User: My target is an HMA domain-containing protein from Bacillota. Where does my antibody Fv sit on it?

Target: MLKITVQVDGMMCGMCEAHVNDAVRKAFPVKKVTSSHSKGQTVILTENDIDEGALSAAINATGYAVNAVSKEPYEKKGLFHR

Starting Fv: VH: DVQLQESGPSLVKPSQTLSLTCSVTGDPLKVRSISWIRKFPGNRLEYMGYVLRSGKTNYNPSLKSRISITRDTSKNQYYLDLNSVTTEDTATYYCANQHFVYWGQGTLVTVSA VL: DIVLTQSPATLSVTPGNSVSLSCRASQSVSNYLHWYQQKSHESPRLLIKYASTLVSGIPSRFSGSGSGTDFTLSINSVETEDFGMYFCQQDYSLPFTFGGGTKLEIK

Modelled complex:
């Protein structure tokens, strides 16, 4: 599972978060997407990698600006994790 | 820790421009936007608009033709201009960060001839 | 604009008793509803974010509940420092809006 964190500028409301989430879901087969206007971030959980350029284009089309994309492996915590 | 403080005139004549400054100190990089909110006599609160550090704005449609919110990131200062004021613009003016966690102390502005 | 209607306008309570304050939205705001306290000559203080999340440093006697259009702020065992104005505020949709407030006063 891949965790993609997108730094997103300009989200100031719950509808803004929903708008970005819907744009991501419409464009890509993600497991989960959440946006936080308080953190300025969109977090995506996906089994398949997503091209950074395509992701940025999908989010920018909502009128909000992508400033950075980072990707990391994601695993649920188990007995051997905190 | 973030501190916000409003400054500007306490008395403005009708038809003039009300101009206020919000100064950000403490940890100003934690402030991604500044909103202006006013409290009328009678305790009604009104969101006026915001400006992001990038300079992008949103204005309450009720004020759109009269309001301008700007900033100078090098000074960590954010500015409110409200044009063509009337006595109905008499209020206590606050600045607040994104999500309204940190607020300034408020400054009372009276619009009177 | 989303109208937030707070009730009652004034609530008189003896310290030690518990109270509930109501906020109703004219349309759904999901959980994007926040509660503030404002005492005389002070700035608003955020108590509850996202309907039910207690802000760090706020006493645990404060709690929030609800979603959509109906929201409640509860204060268990009111203390004398709790008297003042309480506002709800939505950030679901621009323009942001505030409720008209509830004054909590000593009985």
């Amino acid at each position: 599972m891949l965790k993609i964190t997108v730094q997103v500028d300009g989200m100031m409301c719950g509808m803004c978060e929903a708008h970005v989430n819907d744009a991501v879901r419409k464009a890509f087969p993600v497991k989960k997407v959440t946006s936080s206007h308080s953190k300025g971030q969109t977090v995506i959980l996906t089994e398949n990698d997503i091209d950074e350029g395509a992701l940025s284009a999908a989010i920018n089309a909502t009128g909000y600006a992508v400033n950075a994309v980072s990707k990391e492996p994601y695993e649920k915590k188990g007995l051997f994790h905190r | 820790d973030v501190q916000l403080q409003e400054s500007g005139p306490s008395l403005v004549k009708p038809s003039q421009t009300l101009s206020l400054t919000c100064s950000v100190t403490g940890d100003p990089l934690k402030v991604r936007s500044i909103s202006w909110i006013r409290k009328f006599p009678g305790n009604r609160l009104e969101y006026m608009g915001y400006v992001l550090r990038s300079g992008k704005t949103n204005y309450n449609p009720s004020l759109k033709s009269r309001i301008s919110i700007t900033r100078d990131t090098s000074k960590n200062q954010y500015y409110l201009d409200l044009n063509s004021v009337t006595t109905e613009d008499t209020a206590t003016y606050y600045c607040a960060n994104q999500h309204f966690v940190y607020w300034g102390q408020g400054t009372l502005v009276t619009v009177s001839a | 604009d989303i109208v937030l209607t707070q009730s009652p306008a004034t609530l008189s309570v003896t310290p030690g008793n518990s109270v509930s304050l109501s906020c109703r939205a004219s349309q759904s705001v999901s959980n994007y509803l926040h509660w503030y306290q404002q005492k005389s000559h002070e700035s608003p203080r955020l108590l509850i974010k996202y309907a039910s999340t207690l802000v760090s440093g706020i006493p645990s006697r404060f709690s929030g509940s609800g979603s959509g259009t109906d929201f409640t702020l509860s204060i268990n065992s009111v203390e004398t420092e709790d008297f003042g104005m309480y506002f709800c505020q939505q950030d679901y949709s621009l323009p942001f809006t505030f409720g008209g407030g509830t004054k909590l006063e000593i009985k």

Reply: The site centres on target Met12, Cys13, Gly14, Met15 and Glu17, where a loop enters a helix, with the His37 and Gly63 loops alongside. VH surrounds Met12, while VL meets the helix. Numbering is sequential along each chain. All structures and outcomes here are computed predictions about the interface, not measurements.

User: What happens with VL Tyr32Val and Ser93Ile?

Reply: Predicted affinity decreases. VL Tyr32, in CDR-L1, lies against target Gly14 and His37 and hydrogen-bonds to Glu17, while VL Ser93 touches target Met15. Valine cannot make that bond, but the variant has no reliable pose to confirm the cause.

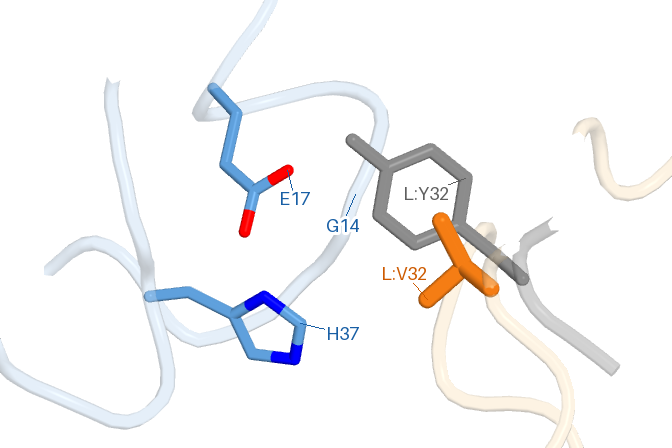
VL Tyr32Val near target Gly14, Glu17 and His37, with the old side chain gray, the new one orange and target residues blue. The close-ups each come from a single predicted structure, whose polar contacts are dashed; the text follows the consensus of the predictions, so the two can differ.

User: And VL Tyr32Ile with Asp91Pro?

Reply: The pair is predicted to be very harmful. VL Asp91, in CDR-L3, hydrogen-bonds to target His37 and, backbone to backbone, to Gly14. Proline may distort this loop, though the new arrangement is uncertain.

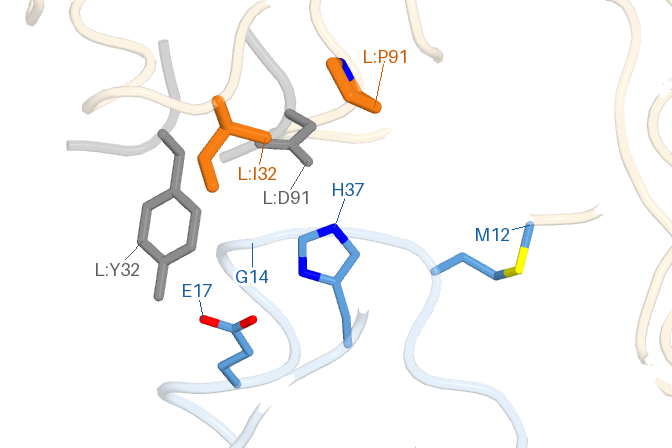
VL Tyr32Ile and Asp91Pro with target Met12, Gly14, Glu17 and His37.

User: What about VH Ser33Arg with VL Phe96Met?

Reply: Binding is far less likely, by the model. Both original residues touch target Met12. A long, charged arginine could crowd that nonpolar side chain, but no dependable structure shows this.

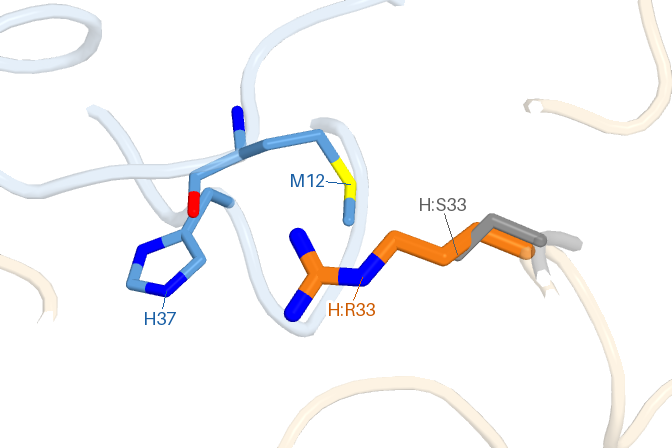
VH Ser33Arg, overlaid on the earlier pose, with target Met12 and His37.

User: VL Tyr32Leu with Asp91Ser?

Reply: Predicted affinity falls. The mutations replace the hydrogen-bond partners of target Glu17 and His37, perhaps without compensation. The new contacts are unresolved.

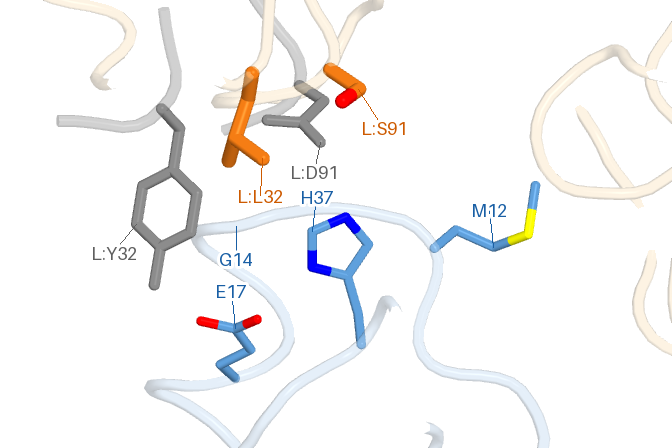
VL Asp91Ser and Tyr32Leu beside target Met12, Gly14, Glu17 and His37.

User: How does VH Arg32His with VL Ser93Tyr fare?

Reply: It is predicted to be harmful, and its placement is unclear. VH Arg32, in CDR-H1, bonds to the backbone of target His37 and Ser38. Histidine may fall short, or tyrosine may crowd target Met15.

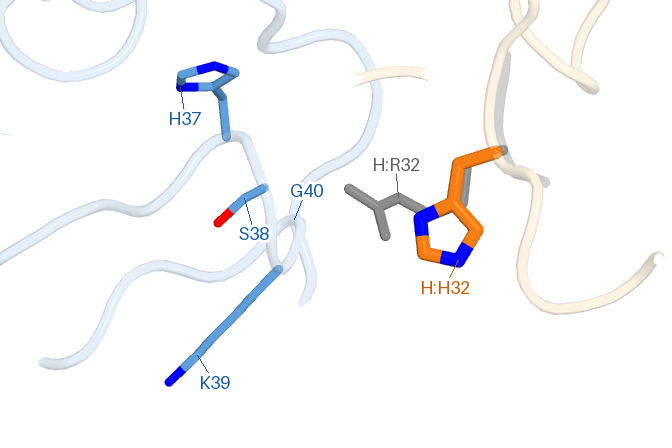
VH Arg32His near target His37, Ser38, Lys39 and Gly40.

User: And VH Arg32Lys with VL Tyr92Gln?

Reply: Predicted affinity is about unchanged, so the start remains the running best. Lysine loses arginine's contacts, suggesting they are dispensable. Glutamine stops resting on target Met15 but keeps the backbone bonds to Gly14 and Met15, which need no aromatic ring.

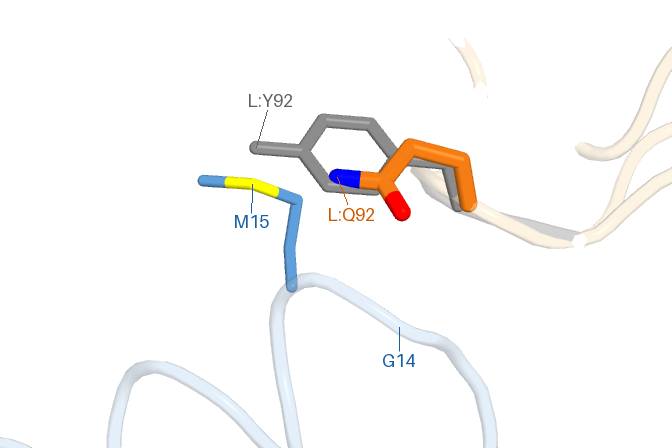
VL Tyr92Gln with target Gly14 and Met15.

User: VH Arg32Tyr with VL Asp91Tyr?

Reply: Predicted affinity drops sharply. Both original residues hydrogen-bond to the target's His37 loop. Bulky rings may not fit there, although the model settles on no pose.

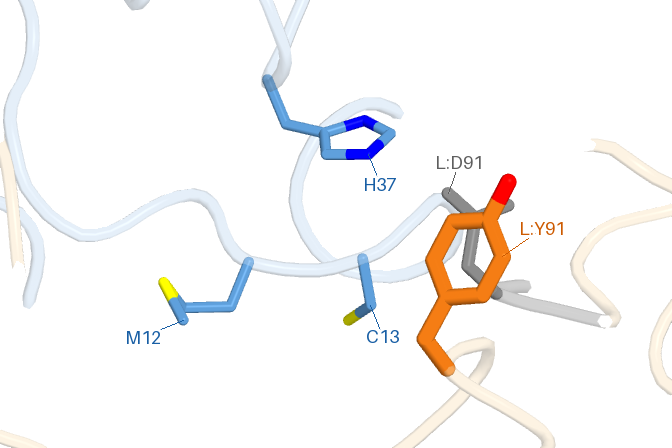
VL Asp91Tyr near target Met12, Cys13 and His37.

User: What about VL Tyr32Asp with Phe96Leu?

Reply: Predicted affinity increases, making this the running best. Both smaller residues only graze the target, and the bond from VL position 32 to target Glu17 disappears. Elsewhere, VH Arg32 gains a salt bridge to target Asp9 and VH Tyr50 bonds to target Gly10, while some VH contacts with target Met12 and Gly63 go. The smaller side chains may let the Fv settle differently.

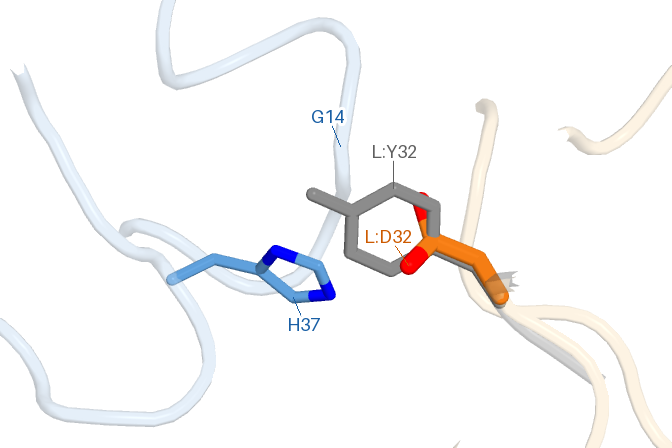
VL Tyr32Asp with target Gly14 and His37, the old binder overlaid on the new pose.

User: On that background, VL Asp91Tyr with Leu94Val?

Reply: By the model, this is much less likely to bind. Tyrosine again replaces a partner of target His37, and valine shortens the side chain touching target Cys13. Without a trustworthy pose, either could be responsible.

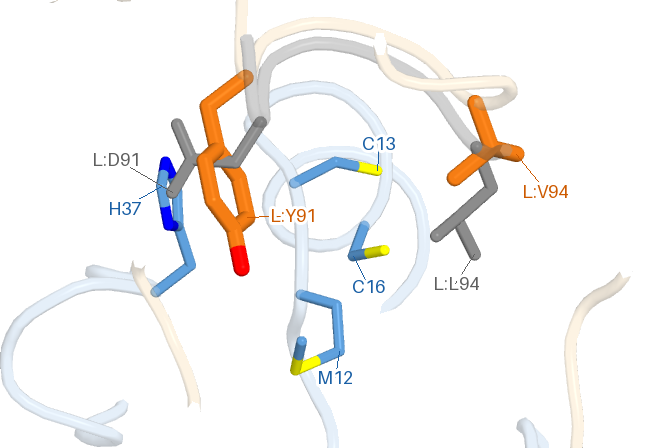
VL Asp91Tyr and Leu94Val with target Met12, Cys13, Cys16 and His37.

User: VH Arg32Lys with VL Asp32Asn?

Reply: Together they are predicted to be very harmful. VH Arg32 holds target Asp9 and Asn67. Lysine keeps its charge, whereas asparagine removes a negative charge near target His37. That loss may matter, but the new contacts are unknown.

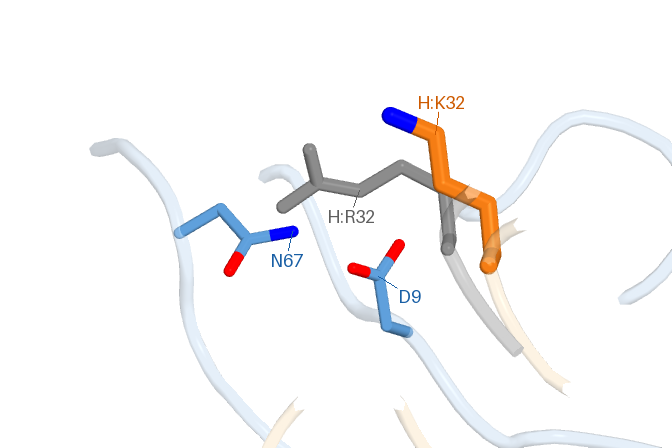
VH Arg32Lys near target Asp9 and Asn67.

User: And VH Arg32Asn with VL Asp32Tyr?

Reply: Predicted affinity decreases. The restored tyrosine regains its contacts, including the bond to target Glu17, but the short, neutral asparagine loses the salt bridge to target Asp9. The losses apparently outweigh the gains.

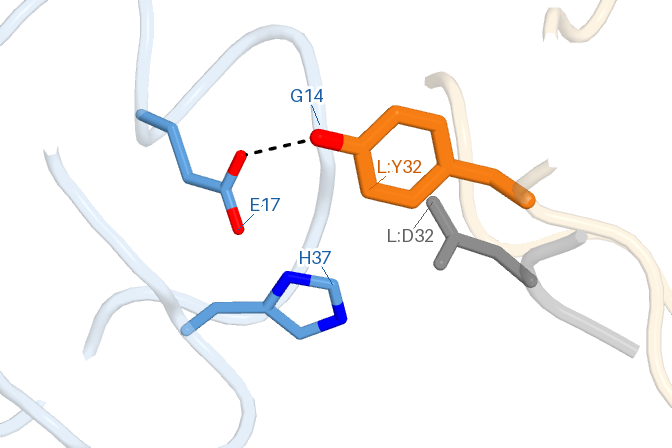
VL Asp32Tyr with target Gly14, Glu17 and His37.

User: What do VH Arg32Lys and Ser54Thr do?

Reply: They are predicted to be harmless but no better, and are not kept. Lysine preserves the bridge to target Asp9, while threonine, in CDR-H2, brushes target Gly63 and Ala65. This tolerance casts suspicion on VL Asp32Asn in the earlier pair.

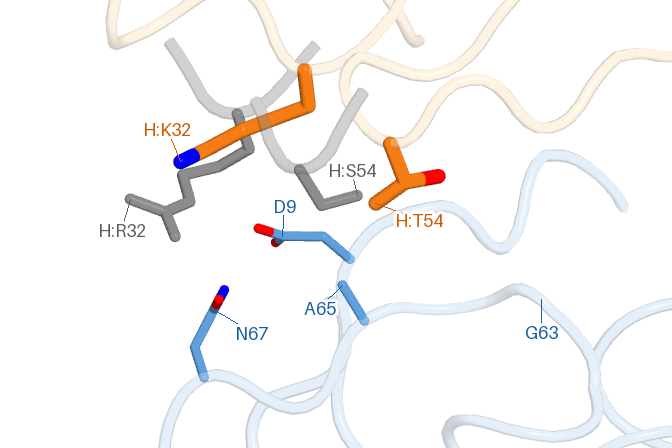
VH Arg32Lys and Ser54Thr with target Asp9, Gly63, Ala65 and Asn67.

User: VH Arg32Lys with VL Ser30Arg?

Reply: This variant is more likely to bind, by the model, and becomes the running best. VL Ser30, in CDR-L1, has no lasting contact, whereas arginine reaches target Glu17 and forms a salt bridge. The lysine only skims target Asp9, so the new bridge is a plausible, though unisolated, cause.

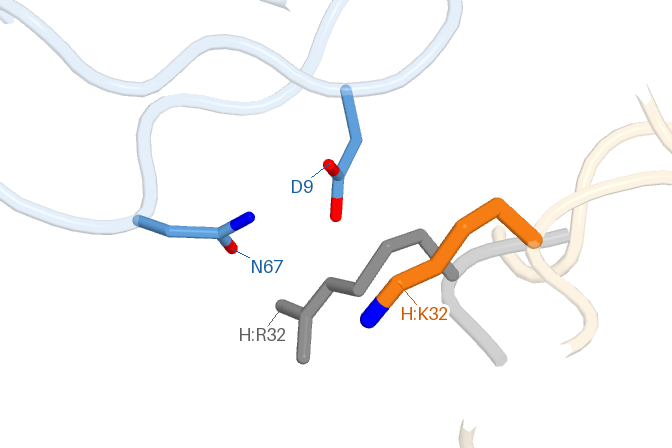
VH Arg32Lys beside target Asp9 and Asn67.

User: How about VH Lys56Gly with VL Arg30Ser?

Reply: Predicted affinity decreases greatly. Serine gives up the bridge to target Glu17, and glycine loses the lysine's hold on target Thr62 and Gly63. Two separate parts of the site are released together.

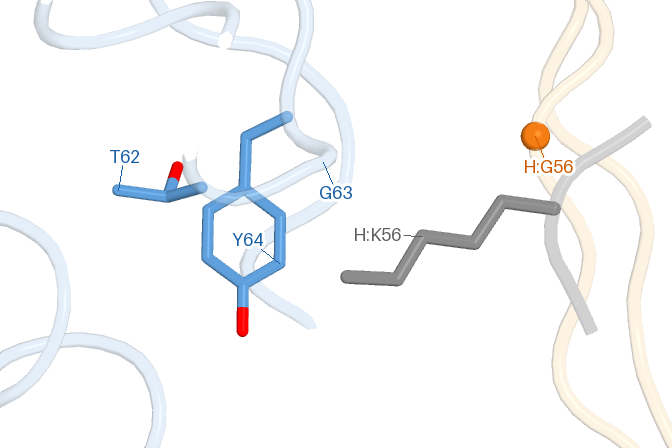
VH Lys56Gly with target Thr62, Gly63 and Tyr64.

User: VH Tyr50Leu with VL Tyr92Ile?

Reply: The model makes binding far less likely. Leucine still touches target Met12, and isoleucine keeps the backbone bonds while losing its packing against target Met15. VH Lys56 also slips off target Gly63. These modest changes do not readily explain so large a drop.

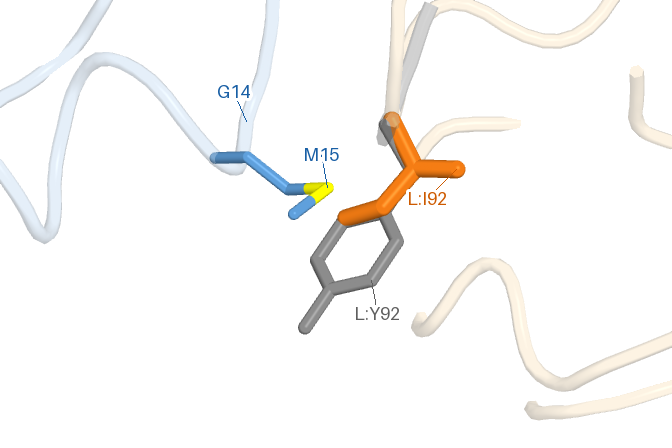
VL Tyr92Ile near target Gly14 and Met15.

User: And VH Leu52Ile with VL Asp32Ser?

Reply: This is predicted to be very harmful, with no reliable pose. VH Leu52 rests on target Gly10, where isoleucine's branching near the backbone may fit poorly. Serine also removes the negative charge near target His37.

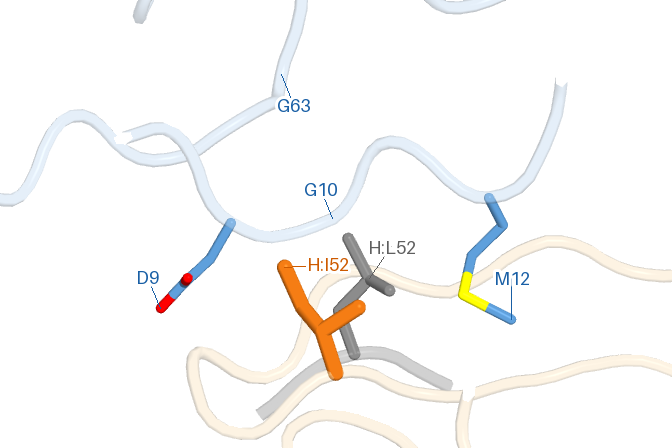
VH Leu52Ile with target Asp9, Gly10, Met12 and Gly63.

User: What about VH Ser54Thr with His99Lys?

Reply: The pair is predicted to be helpful and is kept. Unlike serine, threonine hydrogen-bonds to the backbone of target Gly63. Lysine, in CDR-H3, gives up histidine's hold on target His37, and VL Asp91 lets go of it too. Meanwhile, VH Lys32 bridges to target Asp9, and VH Leu52 and Lys56 meet target Tyr64. Since an earlier variant with Ser54Thr shows no gain, the benefit may depend on the combination.

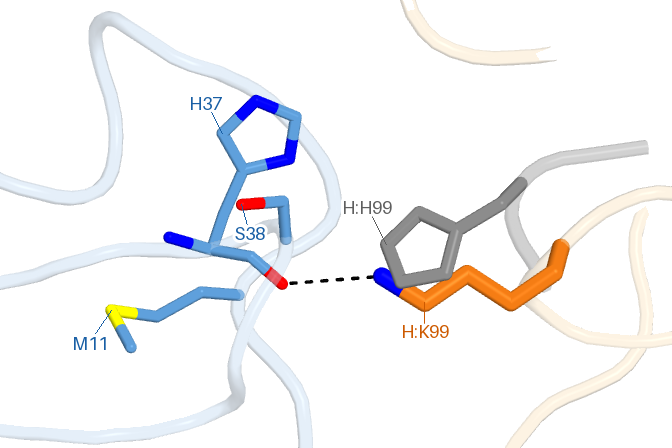
VH His99Lys near target Met11, His37 and Ser38.

User: Which design is best overall?

Reply: That variant: VH: DVQLQESGPSLVKPSQTLSLTCSVTGDPLKVKSISWIRKFPGNRLEYMGYVLRTGKTNYNPSLKSRISITRDTSKNQYYLDLNSVTTEDTATYYCANQKFVYWGQGTLVTVSA VL: DIVLTQSPATLSVTPGNSVSLSCRASQSVRNDLHWYQQKSHESPRLLIKYASTLVSGIPSRFSGSGSGTDFTLSINSVETEDFGMYFCQQDYSLPLTFGGGTKLEIK

It carries VH Arg32Lys, Ser54Thr and His99Lys, plus VL Ser30Arg, Tyr32Asp and Phe96Leu. Its predicted affinity is far above the start's, with moderate confidence in the modelled interface.

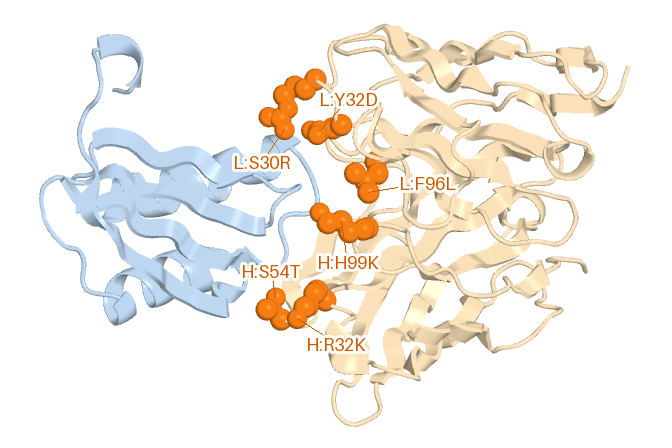
The final complex, with the target pale blue, the binder pale orange and mutated side chains as orange spheres.

User: So what does this target want from a binder?

Reply: The predictions favor a snug centre with complementary charges around it. VH Tyr50, Leu52 and Gln98 supply uncharged packing around target Met12, VL Leu94 covers target Cys13, and the backbone of VL Asp91 and Tyr92 bonds to the start of the helix.

Around this, they favor positive side chains at VH 32 and VL 30 for target Asp9 and Glu17, and aspartate at VL 32, which ends up hydrogen-bonded to target His37. Threonine at VH 54 and a long lysine at VH 56 suit the target's Gly63 loop.

They disfavor replacing VL Asp91, neutralizing VL Asp32, putting arginine at VH 33, or changing VH Tyr50 or Leu52. Because every mutation comes paired with another, these single-position preferences remain inferences.